The surface that the binder covered on its target, a recombinase family protein from Vagococcus, ran from a largely nonpolar helical face across a short strand to the loop beyond it, with basic side chains along its border. The binder was a 78-residue helical miniprotein that lay against this surface mainly through its third helix, supported by its first. All structures and binding outcomes described here were computed rather than measured.

Target sequence: MATYGYVNCQYPLPTNDQLKIVKDYHCVAIFIEKARSRERRELRQLIHQVAPGDTVVIASLQVFGKTAADTIHIMNVLKSKQVRLISWSTQLHLNYYKRTAGLF

Starting binder sequence: MSKESRKLIREMRRLIRALFRAIKEKKGKETFKRKVKEFKRIRSAPNLTEEHFRLLEEINLLLHAYAWFMGFDSSLIN

Computed backbone of the complex, before any changes:
């Protein structure tokens, strides 16, 4: 089981901040979508690479695309391949609640 | 793993499938609120394992994506 990071330079969060976030998850590789990429070549390569039981880590749901439809499509693809998704910004909201409530 | 714990995992997986379906069918705010209520109930269950938390994170992400897609208030999820 391997953990992969995905970083998108087109997403407003600075690339270095995204890298810091995903590096904390001990990724075996980090796929970095270059600025002005229109075809999301790195995301397609990541989807091809991942196998059942793997994990993908992103800074925010918006890194997959400009629209929620794009993100939902990618979430469905990952689910169909039995690949887990961690979104740090969304996970942070849940983790904050759990930490203050003692649910961990 | 206990019988009750396995039952909860099945319930969480069922909710994940229902969320993907609700999003695909563009189900409205009433459906969203019912799924949020179900999520809040299951996340408050006692004796949650690491696998339960992983499924809860997936449900949480789907609810946020659902809200974003449909323009609902994502603060309702908290």
């Amino acid at each position: 089981m391997a953990t992969y990071g995905y970083v998108n330079c087109q997403y407003p969060l600075p690339t270095n901040d995204q890298l810091k976030i995903v590096k904390d998850y001990h990724c075996v590789a980090i796929f970095i979508e270059k600025a002005r990429s229109r075809e999301r070549r790195e995301l397609r390569q990541l989807i091809h690479q991942v196998a059942p039981g793997d994990t993908v880590v992103i800074a925010s749901l918006q890194v997959f695309g400009k629209t929620a439809a794009d993100t939902i499509h990618i979430m469905n693809v990952l689910k169909s391949k039995q690949v887990r998704l961690i979104s740090w910004s969304t996970q942070l909201h849940l983790n904050y609640y759990k930490r203050t409530a003692g649910l961990f | 793993m206990s019988k009750e714990s396995r039952k909860l995992i099945r319930e969480m997986r069922r909710l994940i499938r229902a969320l993907f379906r609700a999003i695909k069918e563009k189900k409205g705010k009433e459906t969203f609120k019912r799924k949020v209520k179900e999520f809040k109930r299951i996340r408050s269950a006692p004796n949650l394992t690491e696998e339960h938390f992983r499924l809860l994170e997936e449900i949480n992400l789907l609810l946020h994506a659902y809200a974003w897609f449909m323009g609902f208030d994502s603060s309702l999820i908290n």

Each mutant was made from the current lead, initially the starting binder, and compared with it. Residues belong to the binder unless identified as the target's.

The mutant E57G/L61Y was predicted to bind far more weakly. In the lead, these third-helix residues covered the strand and loop, E57 against target Q91 and L94, and L61 against target L85, S87 and T90. The mutant had no reliable bound arrangement. Glycine may have loosened the helix, or tyrosine crowded the strand, but the effects could not be separated.

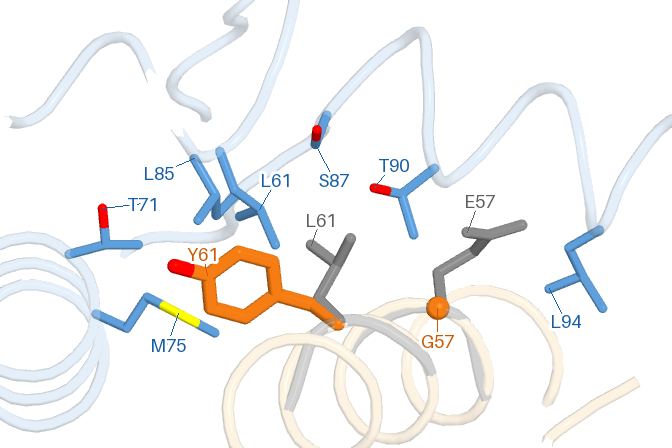
E57G/L61Y is overlaid on the lead's pose near target L85, S87, T90 and L94, with old side chains in gray, new ones in orange and target residues in blue. These views use one predicted model apiece and draw its polar contacts as dashes; the text follows the consensus of the predictions, so the two can differ.

With L61F alone, predicted affinity was again much lower, and the binder could not be placed with confidence. Phenylalanine preserved the nonpolar character of leucine, so the space beside target L85, S87 and T90 appeared to select for size and shape, accommodating a branched chain better than a rigid ring.

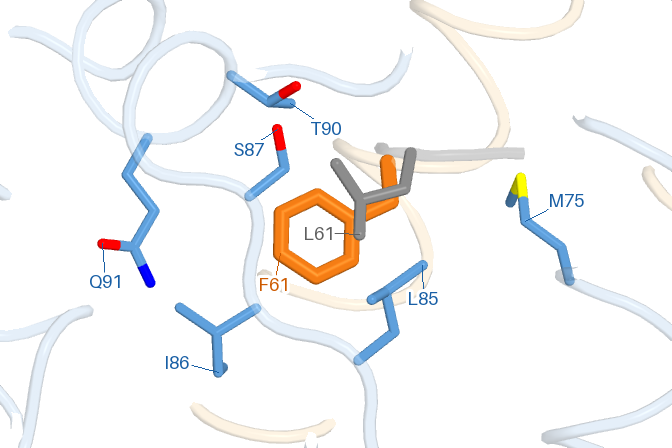
L61F is shown with target M75, L85, S87 and T90.

E57R/L61Q made the modelled interaction far weaker. One replacement reversed the charge beside target Q91 and L94, while the other put an amide where leucine had met target L85. Burying a polar group without a partner is generally costly, although either change could have caused the loss of a defined complex.

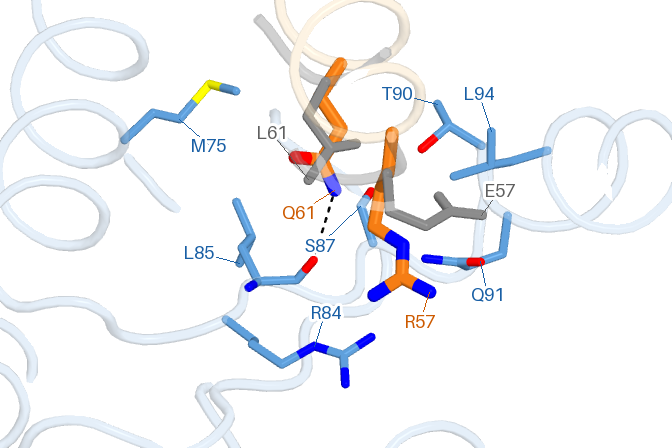
E57R/L61Q is shown with target L85, S87, T90, Q91 and L94.

W68Y was much less likely to bind, by the model. Near the end of the third helix, W68 had spread across target L61, Q62, T67, A68 and T71. No dependable pose emerged with tyrosine, whose single ring probably could not cover the area spanned by the indole.

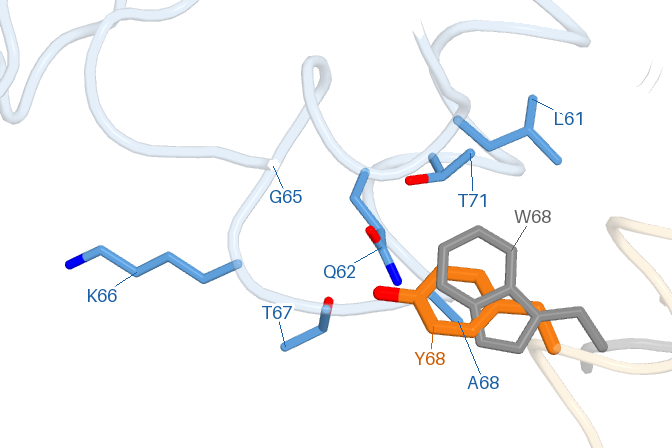
W68Y is shown among target L61, Q62, T67, A68 and T71.

For F20Y/E58A, predicted affinity fell sharply. F20 had reached from the first helix to target M75, N76 and K79, and E58 had formed a salt bridge with that same lysine. The mutant, whose placement was uncertain, added a hydroxyl to a packed ring and removed the complementary charge, either of which might have been harmful.

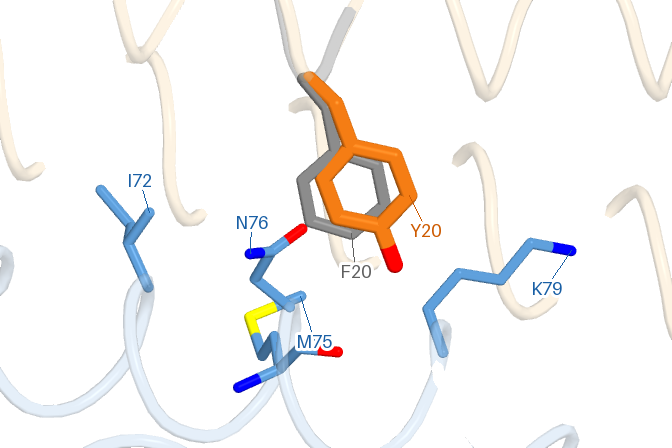
F20Y is overlaid on the lead's pose beside target I72, M75, N76 and K79.

E57D/A65L was predicted to bind much more weakly and yielded no convincing complex. The methyl group of A65 had sat against target I72 and M75, where leucine may have held the helices apart. Aspartate, meanwhile, kept the charge at position 57 but shortened its reach toward target Q91 and L94.

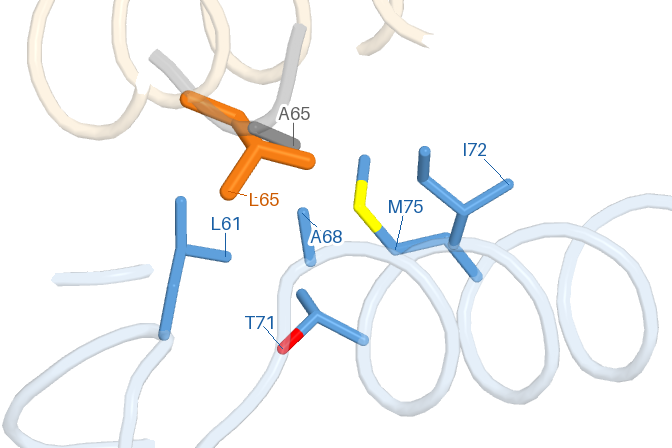
A65L is shown facing target A68, T71, I72 and M75.

The single replacement E57Y left the modelled interaction far weaker, with no trustworthy pose. Changing this position was therefore enough to disrupt the predicted interface. The site beside target Q91 and L94 seemed to suit a flexible carboxylate better than a bulky, neutral ring.

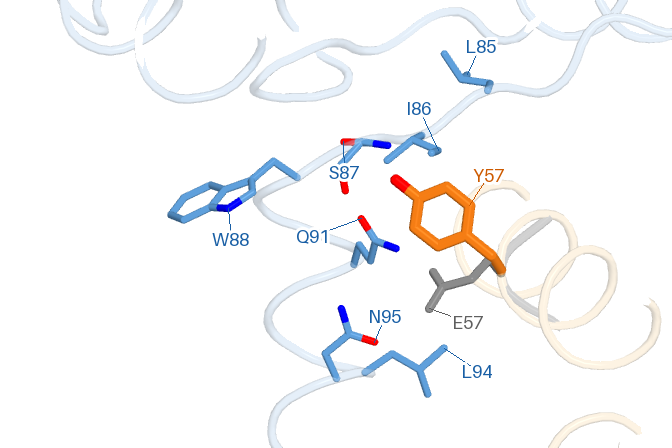
E57Y is superimposed on the lead's pose near target S87, Q91, L94 and N95.

F53S/E57S had much lower predicted affinity. F53, early in the third helix, had rested on target K98, one turn from the contacts of E57. Two serines presumably offered too little surface, and serine also favors helices poorly, but no reliable structure was available to distinguish these explanations.

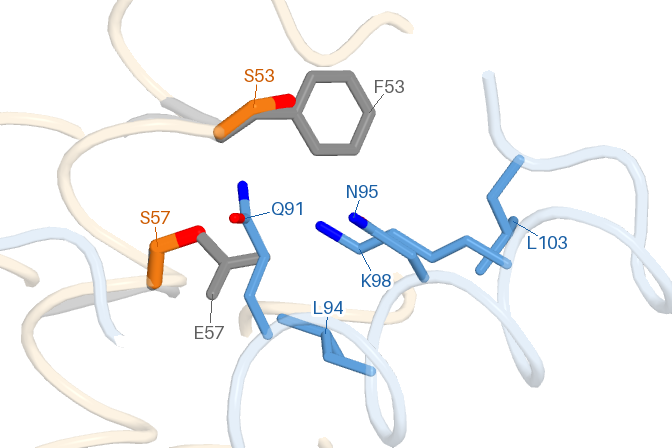
F53S/E57S is overlaid on the lead's pose with target Q91, L94 and K98.

E57I made binding far less likely in the model, leaving the binder's position unresolved. Although glutamate had touched the nonpolar target L94, a hydrocarbon side chain was no substitute. Together with the tyrosine result, this suggested that the polar tip or unbranched shape of glutamate mattered.

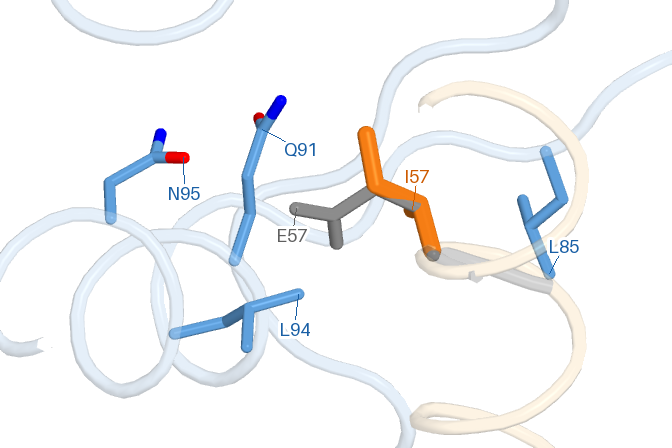
E57I is superimposed on the lead's pose beside target L85, Q91, L94 and N95.

With N60M/A65S, the modelled interaction became much weaker and lost its defined geometry. N60 had only grazed target T90 and L94, whereas A65 had nestled against target I72 and M75. A hydroxyl may have been unwelcome on that nonpolar patch, though the longer methionine could also have interfered at the loop.

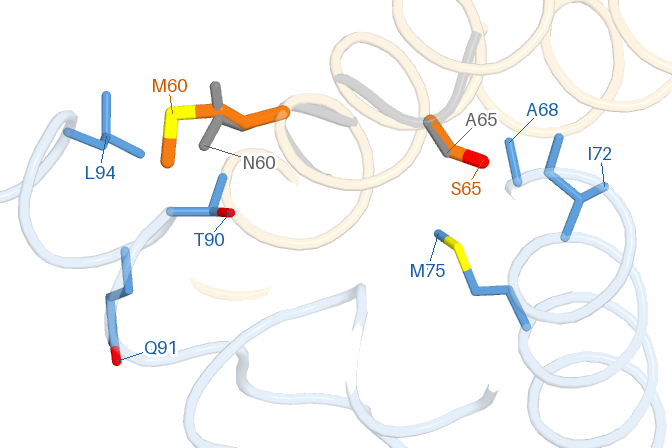
N60M/A65S is overlaid on the lead's pose near target I72, M75, T90 and L94.

L62W/W68V was predicted to bind far more weakly. It added bulk where L62 had met target M75 and removed the broad ring that had covered target L61, Q62 and their neighbors. Crowding at one site and a gap at the other were both plausible, but the mutant gave no credible pose.

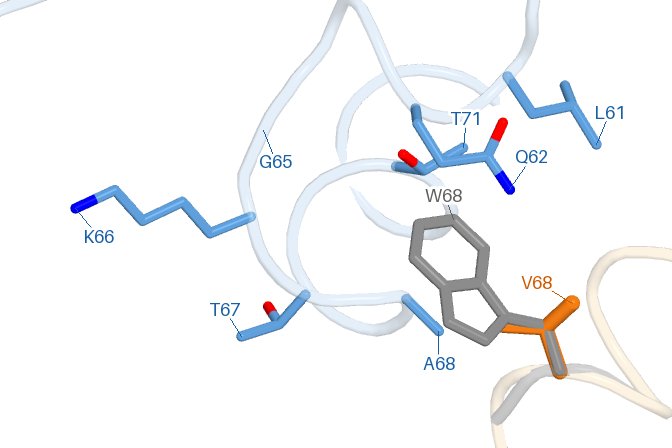
W68V is placed on the lead's pose among target L61, Q62, T67, A68 and T71.

Predicted affinity dropped steeply for F53E/H64A, and the bound arrangement became uncertain. Two third-helix rings were lost together, F53 from target K98 and H64 from target T90. Any attraction between the new glutamate and that lysine was apparently insufficient to compensate.

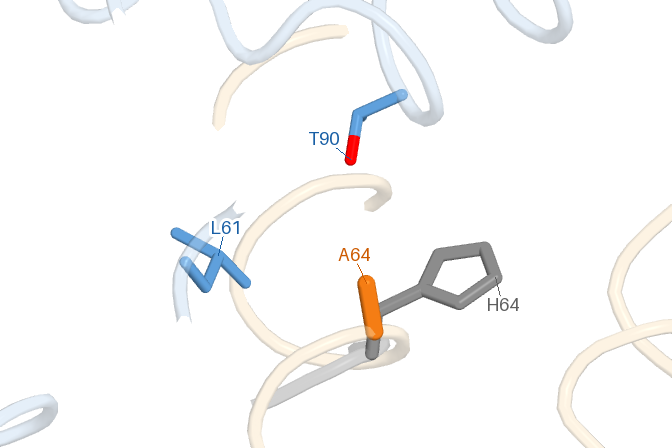
H64A is shown beside target L61 and T90.

F53Y was predicted to bind more tightly. Where phenylalanine had leaned on target K98, tyrosine lay against target Y97 and L103. The ring thus had aromatic and aliphatic partners, and its hydroxyl may have suited a partly exposed position at the edge of the interface. This mutant became the current lead, and F53Y was carried forward.

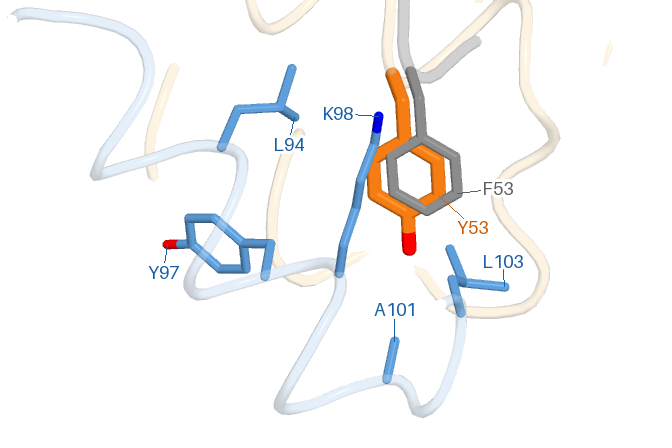
F53Y is shown with target Y97, K98 and L103.

On that background, F69W made the modelled interaction far weaker. Tryptophan touched the same target residues as phenylalanine had at the end of the third helix, namely A68, A69 and I72, so the contacts did not explain the loss. The larger ring may simply have fitted less comfortably.

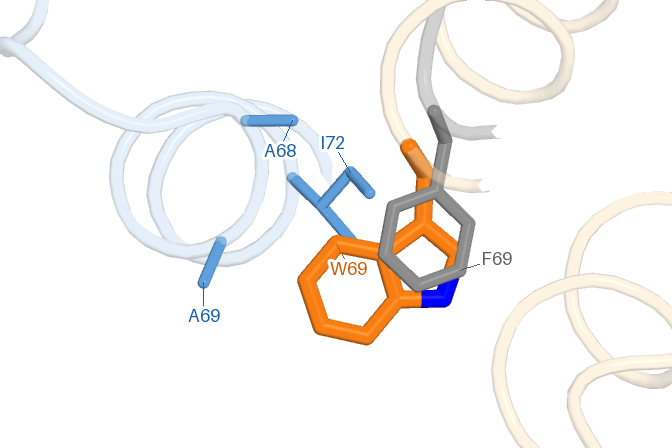
F69W is shown against target A68, A69 and I72.

R43W/F69M was much less likely to bind, by the model, and could not be positioned reliably. In the lead, R43 on the second helix had lain against target Y97 and hydrogen-bonded to it. Tryptophan may have disrupted that bond, while methionine removed the flat ring from target A68, A69 and I72. Neither effect was isolated.

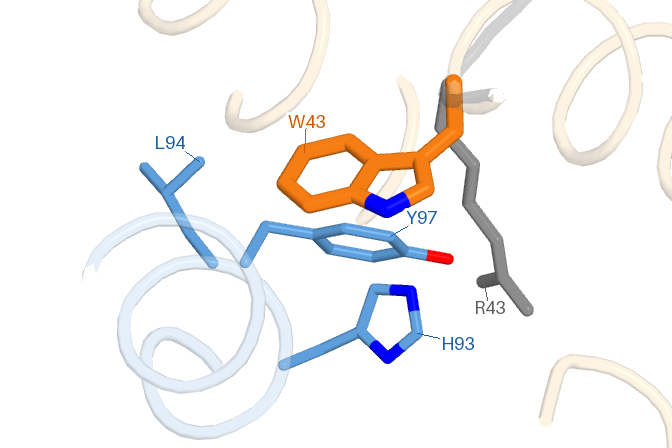
R43W is overlaid on the lead's pose near target H93, L94 and Y97.

Y53K lowered predicted affinity. The contacts of tyrosine with target Y97 and L103 disappeared, and lysine found no lasting partner. A flexible, charged chain seemed a poor substitute for a ring against these largely nonpolar surfaces.

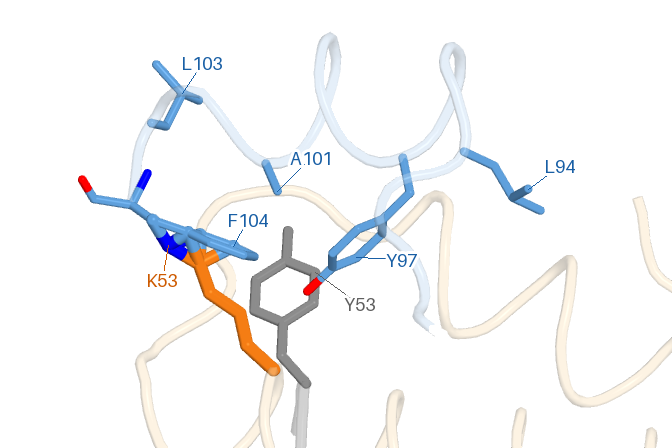
Y53K is shown with target L94, Y97, L103 and F104.

M12Q/E57D was predicted to bind more weakly. Position 12, in the first helix, had no persistent contact with the target before or after. Aspartate only brushed target Q91, whereas glutamate had engaged both it and target L94. Shorter reach was thus a likely cause, although an effect of M12Q on the binder's fold could not be excluded.

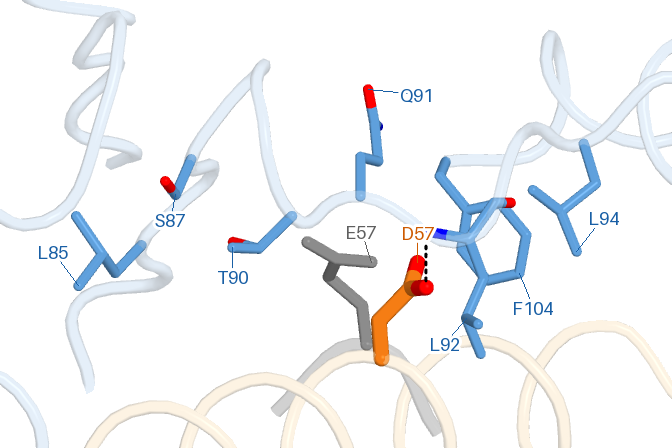
E57D is shown near target T90, Q91, L92 and L94.

With K3E/R54W, the modelled interaction became stronger. R54, in the third helix, had pressed against target R84, bringing two positive charges together. Tryptophan removed that pairing and lay across target R84, I86 and Y97, while the neighboring Y53 gained target Y96 and lost target L103. Position 3 made no consistent contact in either form, which pointed toward R54W, but K3E also altered the overall charge and could have contributed. Both replacements passed into the current lead.

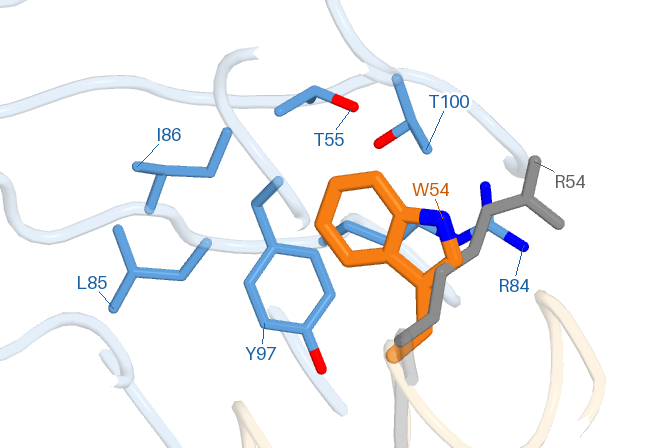
R54W is shown with target R84, I86 and Y97.

F39L/F69E had far lower predicted affinity and no well-defined complex. F39, on the second helix, had touched target L92, and F69 had covered target A68 and I72. A carboxylate on that nonpolar patch was probably costly, although the smaller leucine might also have disturbed packing at the loop or within the binder.

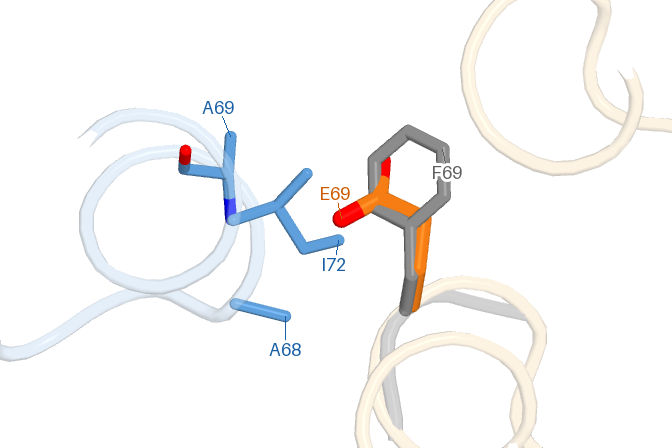
F69E is overlaid on the lead's pose beside target A68, A69 and I72.

The best design overall was K3E/F53Y/R54W, which had a confidently modelled interface and was predicted to bind far more tightly than the starting binder.

Final binder sequence: MSEESRKLIREMRRLIRALFRAIKEKKGKETFKRKVKEFKRIRSAPNLTEEHYWLLEEINLLLHAYAWFMGFDSSLIN

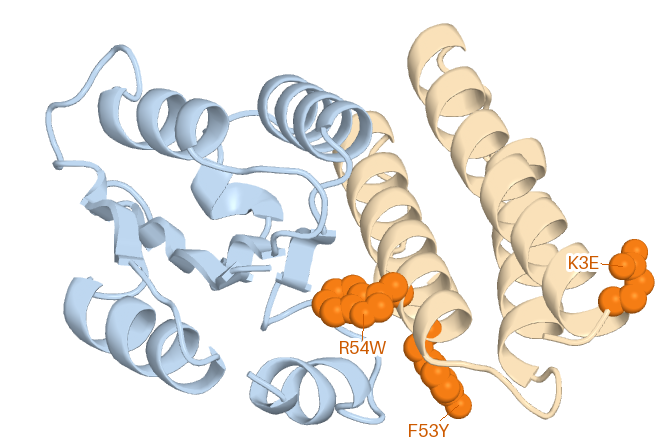
The final complex is shown with the target in pale blue, the binder in pale orange and the side chains of K3E/F53Y/R54W as orange spheres.

Taken together, the predictions favored closely fitted nonpolar side chains on the target's helical face: a broad tryptophan at 68, phenylalanine at 69 over target A68 and I72, and a small alanine at 65. F20 and L62 covered target M75, and E58 paired with target K79, although positions 20, 58, 62 and 65 were changed only alongside others. Along the strand and loop, the preference was for leucine at 61 and a full-length glutamate at 57, which in the final model hydrogen-bonded to the backbone of target L92. At the edge formed by target R84, I86, Y96 and Y97, the favored design presented aromatic rings, tyrosine at 53 and tryptophan at 54. The predictions argued against larger rings at 61 or 69, a smaller side chain at 68 and any of the tested substitutes at 57. More tentatively, they also argued against polar groups on the nonpolar face and positive charge beside target R84.